# Fitting an antibody to a FeoA family protein

The starting design was an antibody Fv, a heavy chain (HC) paired with a light chain (LC), modelled against a FeoA family protein from Nostocales. Every structure and outcome here was computed, and none was checked by experiment.

Target sequence: MFTPFSFTGCSLELLKPGEKGIIISCKTQDESIRKKLISMGITTGNSIILEQQFPSLIVKFNNISMTIDRQTARAIYVRVVDG

Starting design: VH: QVQLQQSGADLVRPGASVKLSCTASGFTVTNYYIHWVKQRPEQGLEWIGRINLKNGDTKYAPKFQDKATLTADTSSNTAYLQLSSLTSEDTAVYYCGRLFEDGSWGQGTTLTVSS VL: DIVMTQSQKLMSTSVGDRVSITCKASQIIIFFVAWYQQKPGQSPKPLIYLASRRYTGVPDRFTGSGSGTDFTLTINNVQSDDLADYFCLQEFESPRTFGAGTKLELK

The two are predicted to dock like this:
């Protein structure tokens, strides 16, 4: 059975270095993570770039590079754009 | 805002090849992609492919994989669309453009393929 | 390939009216739709991206809505300058695909 899941996003944690994603949702039941997402200004429709996977996650958001913990990154759901 | 300037109109013979250009200027910090689109009156708009001006990475629509070749000159911020083995079906206006938050399109290049 | 269907090919309206142009995707594309305006002899001009975000310089009377498969471009208080073709573009995956367009004419 062929299932075209190309519309499915992935968590920000799973991006490869250099990949740009458009934020499609944020999902977490942890209130501390939700507050952190709000303080970062993470909103649907905004873009985010994964700059480094290892040893820690570094993302570029609003032209600012920052370290993000994996639990927070896992809560951010993106669709990787190819242009 | 990125501005896109395309090469001028061209008249070519069947069987020849042509290379169209698209030069980007302005602010481009996070979006290096140039998309190419073919427009014919009866067939509408067709996406040909796109190229990353920074690293040359390309992707093509399947129907254009054997017709089109996308290249870039990073030093001049110029993308090129080469069309090979031209036929009358290649007569069209060709646009370069950008997507998402920067939806600028070039002015278009009219290509006429005629005996 | 994702098919973008604009079922209305031609719409007639009057200055001051509200017009809605629809676009339907053949699969779920979330909100990855753009809308463009094209006047005769001109290149396409951007109106809306990501279903509802206006490009800089686009008047407030142009609004985009929808998600999933059904998308709408609404023009409030239609002006005579709005005579043009309007088409949607899916921004979800390659190959990018366009609607066939809706021509808006004024009485």
């Amino acid at each position: 059975m062929f299932t075209p899941f190309s519309f499915t996003g992935c968590s920000l944690e799973l991006l490869k270095p250099g990949e740009k994603g458009i934020i499609i949702s944020c999902k977490t039941q942890d209130e501390s993570i939700r507050k952190k997402l709000i303080s970062m200004g993470i909103t649907t429709g905004n873009s985010i770039i994964l700059e480094q996977q290892f040893p820690s996650l570094i993302v570029k958001f609003n032209n600012i590079s920052m370290t993000i913990d994996r639990q927070t990154a896992r809560a951010i759901y993106v669709r990787v754009v190819d242009g | 805002q990125v501005q896109l300037q395309q090469s001028g109109a061209d008249l070519v013979r069947p069987g020849a090849s042509v290379k169209l250009s698209c030069t980007a200027s302005g602010f481009t910090v996070t979006n290096y992609y140039i998309h190419w689109v073919k427009q014919r009156p009866e067939q509408g708009l067709e996406w040909i492919g796109r190229i990353n001006l920074k690293n040359g990475d390309t992707k093509y629509a399947p129907k254009f994989q054997d017709k089109a070749t996308l290249t870039a000159d990073t030093s001049s911020n110029t993308a090129y669309l080469q069309l090979s083995s031209l036929t009358s079906e290649d007569t069209a206006v060709y646009y370069c453009g950008r997507l998402f938050e920067d939806g600028s399109w070039g002015q278009g290049t009219t290509l006429t393929v005629s005996s | 390939d994702i098919v973008m269907t604009q079922s209305q090919k031609l719409m007639s309206t009057s200055v001051g009216d509200r017009v809605s142009i629809t676009c339907k995707a053949s699969q779920i594309i979330i909100f990855f739709v753009a809308w463009y305006q094209q006047k005769p002899g001109q290149s396409p001009k951007p109106l809306i991206y990501l279903a509802s975000r206006r490009y800089t310089g686009v008047p407030d009377r142009f609004t985009g809505s929808g998600s999933g498969t059904d998308f709408t471009l609404t023009i409030n208080n239609v002006q005579s300058d709005d005579l043009a073709d309007y088409f949607c573009l899916q921004e979800f995956e390659s190959p990018r695909t366009f609607g066939a367009g809706t021509k808006l004419e004024l009485k």

Numbering runs sequentially along each chain. Residues marked HC or LC belong to the binder, and unmarked ones to the target.

The light chain laid LC I30, LC F31 and LC F32 over a hydrophobic strand surface formed by I22 and I24. Nearby, LC L50 and LC R53 met the stretch from T44 to N46, and LC F92 rested on R79. The heavy chain covered the target's tail, V81 to G83, where HC R50, HC K59 and LC R96 gathered around the acidic D82. HC E101 paired with K20.

Each step mutated the parent, meaning the best design up to that point.

## Step 1: LC R53N and LC R96K

The predicted effect of LC R53N with LC R96K was negative. In CDR-L2, LC R53 had hydrogen bonded to N46 and the T44 backbone while lying against G45. Asparagine kept none of this, probably for lack of reach. LC K96 lost the arginine's links to D82 and G83, and the pose shifted. Either loss could have mattered.

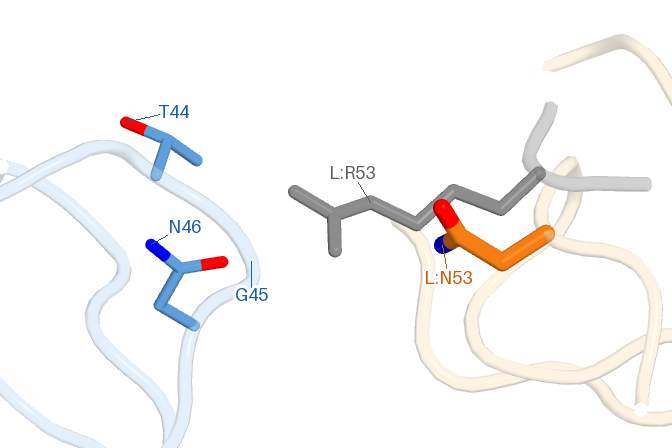
LC R53N near T44, G45 and N46, with the old side chain gray, the new one orange and target residues blue. Each close-up shows one of several predicted models, with close polar atoms joined by dashes; only those that persist from model to model count as bonds in the text.

## Step 2: HC H35Y and LC F32V

HC H35Y and LC F32V made a much poorer predicted binder. The model could not place it reliably, so its contacts are unknown. In the parent, HC H35 touched G83 and the LC F32 ring spanned I22, I24 and R79. Valine may be too small for that span, or tyrosine may have crowded the tail.

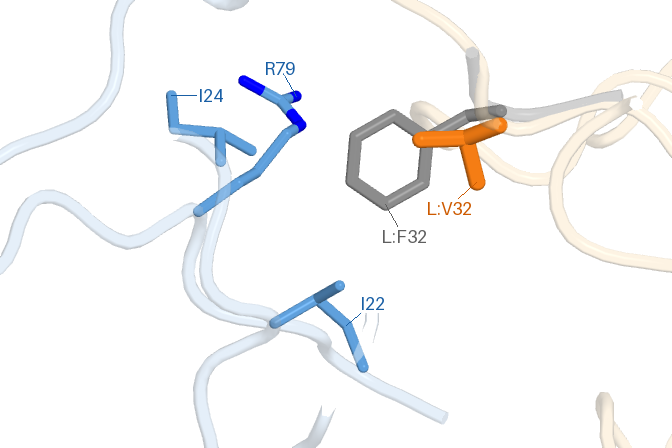
LC F32V near I22, I24 and R79, with the variant laid onto the parent's pose.

## Step 3: HC G103A and LC E93D

With HC G103A and LC E93D, the design was predicted to bind better. LC E93, in CDR-L3, had only grazed R79, whereas the shorter aspartate formed a salt bridge with it. HC 103 made no lasting contact in either form. HC H35 also traded its packing on G83 for a hydrogen bond to the D82 backbone. The salt bridge is a plausible cause but was not isolated, and both mutations were carried forward.

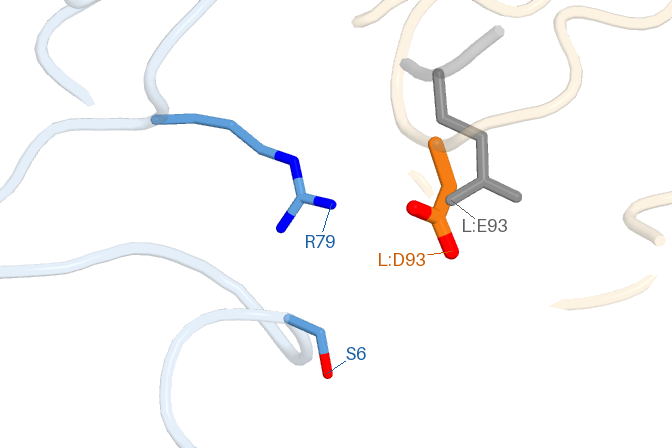
LC E93D beside S6 and R79.

## Step 4: HC F100Y and LC F32L

The variant carrying HC F100Y and LC F32L was expected to be a far weaker binder, and it had no dependable pose. HC F100, in CDR-H3, had covered V81, D82 and G83. Tyrosine preserves that ring, while leucine removes the flat face that LC F32 offered to I22, I24 and R79, making leucine the likelier suspect.

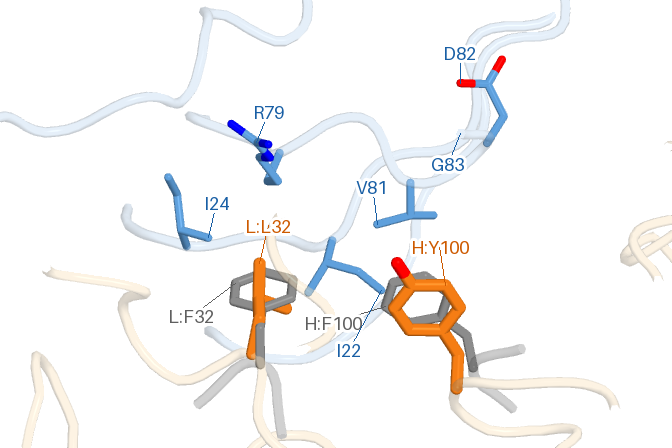
HC F100Y and LC F32L with I22, I24, R79, V81, D82 and G83.

## Step 5: HC Y32S and HC F100Y

HC Y32S with HC F100Y was superior by the score and became the parent. HC Y100 lay on the same tail residues as phenylalanine had, and HC 32 had no stable contact before or after, so the contacts do not explain the gain. Tyrosine could evidently fit at HC 100, which points further toward LC F32L as the trouble in step 4.

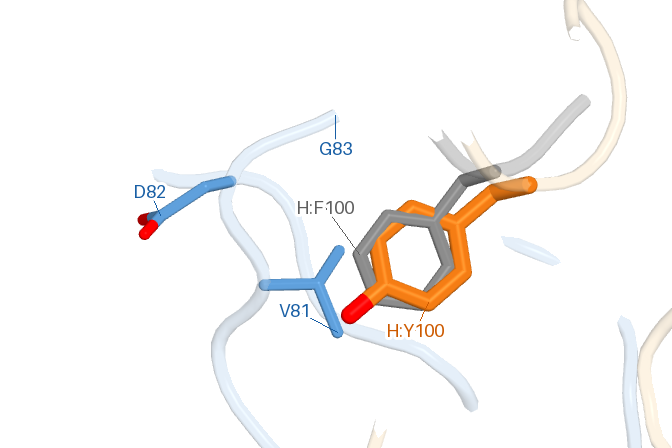
HC F100Y against V81, D82 and G83.

## Step 6: HC N31S and HC Y100F

Combining HC N31S with HC Y100F had a negative predicted effect. Serine added a hydrogen bond from CDR-H1 to the G83 backbone, where asparagine had held nothing steadily. The phenylalanine kept V81 and G83 but let go of D82, a loss that may have outweighed the new bond.

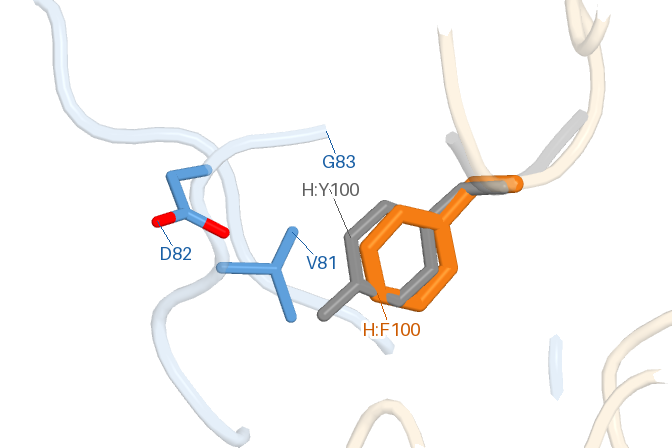
HC Y100F beside V81, D82 and G83.

## Step 7: HC R50G and LC L50Q

HC R50G plus LC L50Q gave a poorer predicted binder. Glycine removed the arginine's packing and salt bridge with D82, although HC K59 picked up both. Glutamine hydrogen bonded to the G45 backbone but gave up the leucine's contact with I22. That exchange of hydrophobic packing for a polar bond may have been unfavorable.

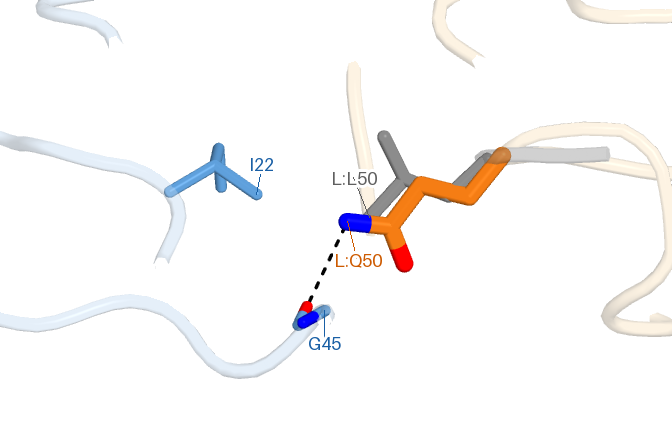
LC L50Q near I22 and G45.

## Step 8: HC Y33V and LC F92L

After HC Y33V and LC F92L, the design was predicted to bind much worse. HC Y33 had covered D82 and G83, but valine reached only G83. D82 also lost its bonds to HC H35 and LC R96. LC L92 retained the packing and backbone hydrogen bond to R79 and added F7, so the damage seems more likely to lie at the tail.

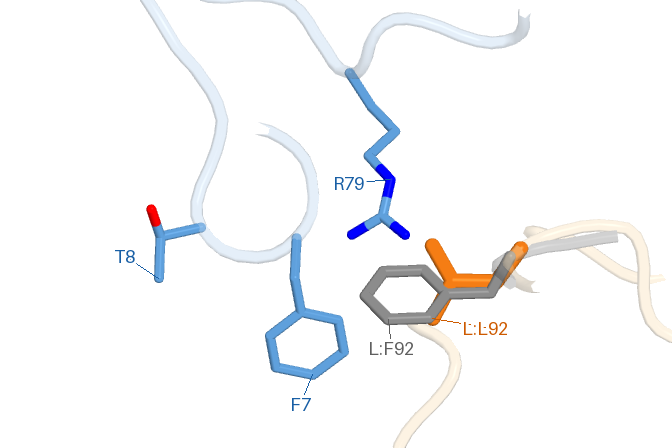
LC F92L among F7, T8 and R79.

## Step 9: LC F32E and LC R53L

The pair LC F32E and LC R53L was far inferior by the score. Glutamate made a salt bridge with R79 but abandoned I22 and I24, and LC I30 and LC F31 lost I24 too. LC L53 merely rested on N46, its side chain unable to make the arginine's hydrogen bonds. One new charge pair apparently could not repay those losses.

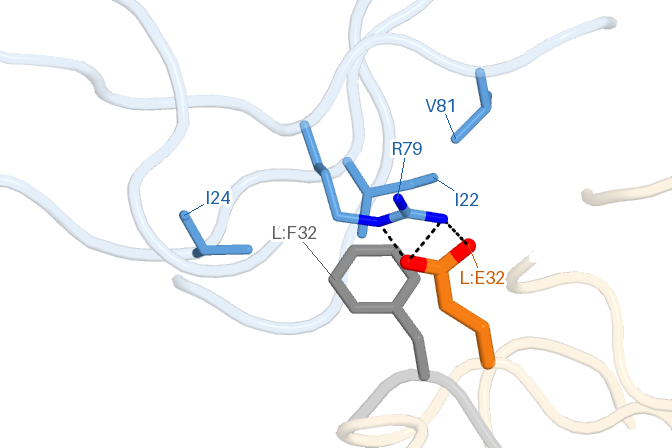
LC F32E with I22, I24, R79 and V81.

## Step 10: HC R50K and HC Y100F

HC R50K together with HC Y100F was expected to be a weaker binder. Lysine kept the salt bridge to D82 without the arginine's packing, and the HC 100 ring gained I22 but left D82. Hydrogen bonds to D82, S47 and T44 vanished elsewhere. As in step 6, the poorer result coincided with a looser hold on D82.

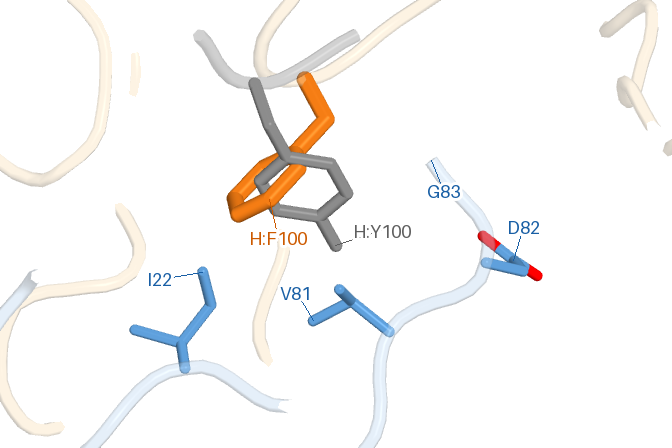
HC Y100F near I22, V81, D82 and G83.

## Step 11: HC R50N, HC E101R and LC F92Y

The predicted effect of HC R50N, HC E101R and LC F92Y was strongly negative. HC E101 had paired with K20 and hydrogen bonded to S47. Arginine did neither, and its positive charge would be expected to repel K20. HC N50 offered D82 only a neutral hydrogen bond. LC Y92 kept R79 and gained a hydrogen bond to T8, but any benefit was hidden.

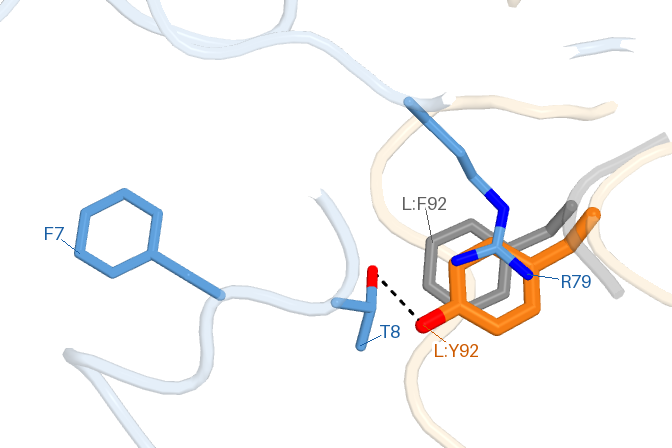
LC F92Y beside F7, T8 and R79.

## Step 12: HC E101D and LC L50Q

A much poorer predicted binder came from HC E101D and LC L50Q. The shorter acid still paired with K20 but missed S47. Glutamine again exchanged I22 for a bond to the G45 backbone, and HC H35 lost its bond to D82. Keeping the charge at HC 101 was not enough, at least alongside this glutamine.

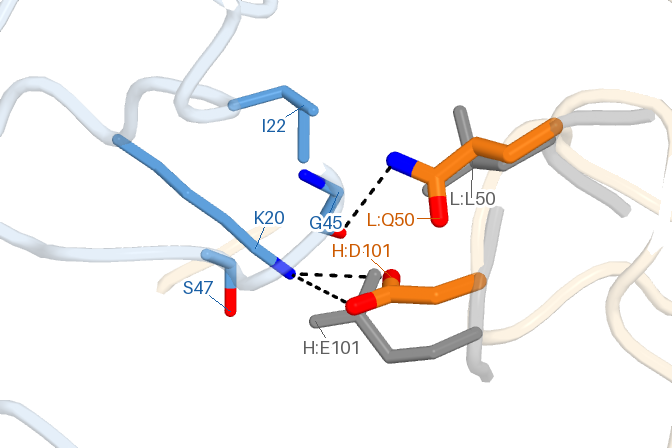
HC E101D and LC L50Q with K20, I22, G45 and S47.

## Step 13: HC N52R, HC Y100F and LC R96K

With HC N52R, HC Y100F and LC R96K, the design was expected to be a stronger binder, and all were carried forward. The long arginine reached from CDR-H2 to the G18 backbone, a hydrogen bond asparagine had not made. HC F100 covered the whole tail this time, D82 included. LC K96 preserved the salt bridge to D82, unlike in step 1. The G18 bond is the most visible explanation, though it was not tested alone.

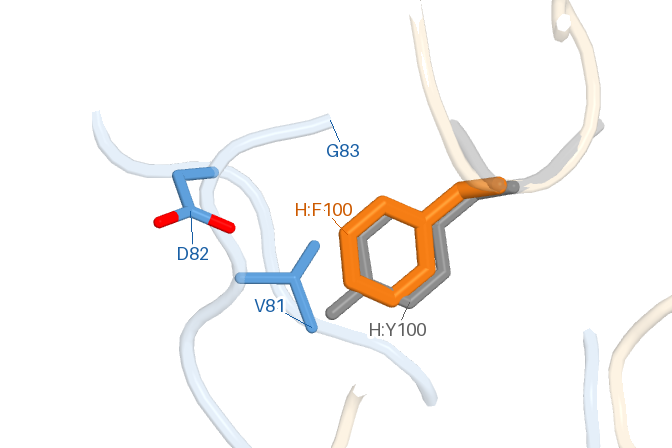
HC Y100F over V81, D82 and G83.

## Step 14: HC F100S and LC F92A

HC F100S and LC F92A produced a design predicted to bind far worse. Serine only brushed G83, where the ring had covered V81 through G83. Alanine touched F5 and kept the hydrogen bond to R79, which runs through the binder's backbone, but lost the packing on R79. Removing both rings probably left too little contact surface.

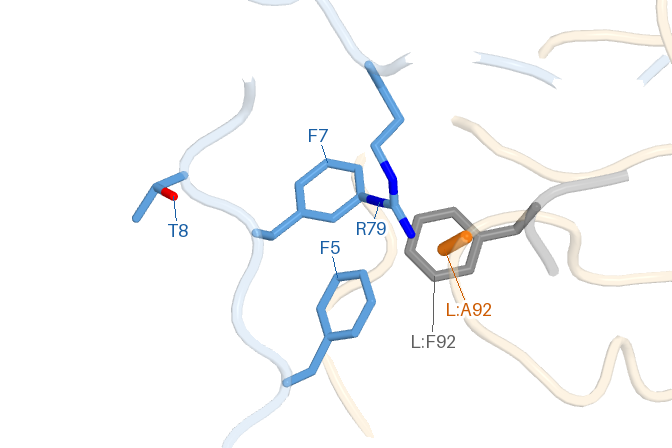
LC F92A with F5, F7, T8 and R79.

## Step 15: HC R52S and LC L50S

The variant with HC R52S and LC L50S was markedly inferior by the score. HC S52 lost the G18 bond, presumably being too short. LC S50 behaved like the earlier glutamine, bonding to G45 while losing I22. HC F100 also slipped off D82 and G83, and new polar contacts elsewhere did not appear to compensate.

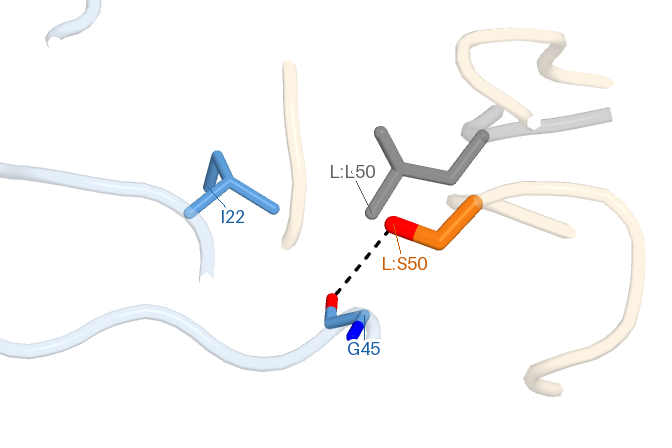
LC L50S near I22 and G45.

## Step 16: HC R52K and LC I30E

HC R52K with LC I30E had a large negative predicted effect. Lysine kept the charge but scarcely met G18, suggesting that the bond depended on arginine's guanidinium group. In CDR-L1, isoleucine had packed against I24, whereas glutamate only skimmed F7, T8 and I24, none of which offers an acid a charged partner.

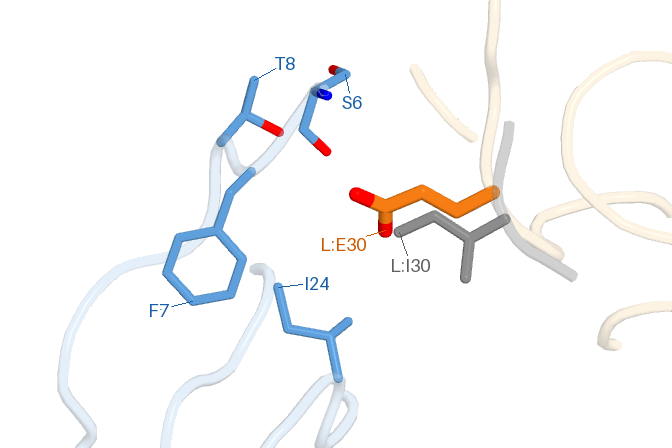
LC I30E beside S6, F7, T8 and I24.

## Step 17: HC F100E and LC F31S

HC F100E and LC F31S left a far poorer predicted binder with no trustworthy pose. In the parent, these rings covered the tail and the I22, I24 and G45 surface, respectively. Glutamate may have been repelled by D82, and serine offers little hydrophobic surface, but their effects cannot be separated.

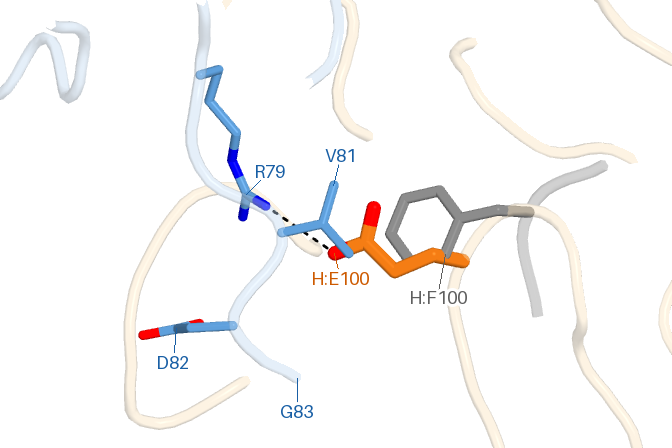
HC F100E with R79, V81, D82 and G83.

## The final design

The design from step 13 was the best overall, predicted to bind far better than the start and modelled with a confident interface. It carried HC Y32S, HC N52R, HC G103A, LC E93D and LC R96K, with HC 100 back at phenylalanine. The step 3 salt bridge from LC D93 to R79 was not among its steady contacts.

Final design: VH: QVQLQQSGADLVRPGASVKLSCTASGFTVTNSYIHWVKQRPEQGLEWIGRIRLKNGDTKYAPKFQDKATLTADTSSNTAYLQLSSLTSEDTAVYYCGRLFEDASWGQGTTLTVSS VL: DIVMTQSQKLMSTSVGDRVSITCKASQIIIFFVAWYQQKPGQSPKPLIYLASRRYTGVPDRFTGSGSGTDFTLTINNVQSDDLADYFCLQEFDSPKTFGAGTKLELK

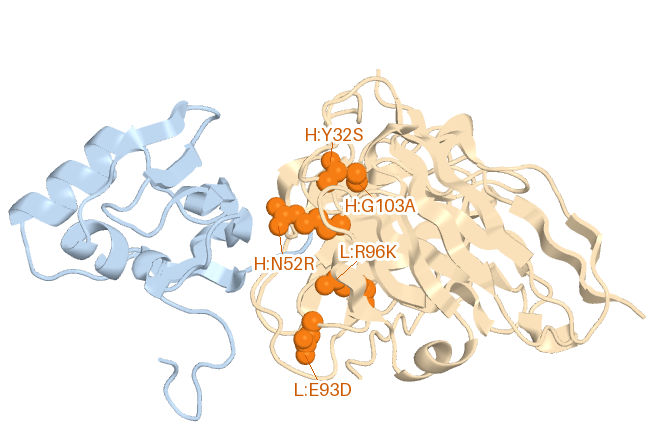
The final complex, with the target pale blue, the binder pale orange and side chains that differ from the start as orange spheres.

## What this target wants

Mutations always came in groups, so these preferences are inferences. The predictions favor hydrophobic cover over I22 and I24, with phenylalanine at LC 31 and LC 32, isoleucine at LC 30 and leucine at LC 50. At the tail they favor tyrosine at HC 33 and either phenylalanine or tyrosine at HC 100, while the LC F92 ring rests on R79.

Around that packing, they favor positive partners for D82: arginine at HC 50 and lysine or arginine at LC 96, supported by a hydrogen bond from HC H35. Glutamate at HC 101 suits K20 and S47, and arginines at HC 52 and LC 53 reach G18 and the T44 to N46 stretch.

The predictions argue against shrinking the interface rings, shortening those arginines, pointing a positive charge at K20, or giving up packing on I22 and I24 for a single polar contact.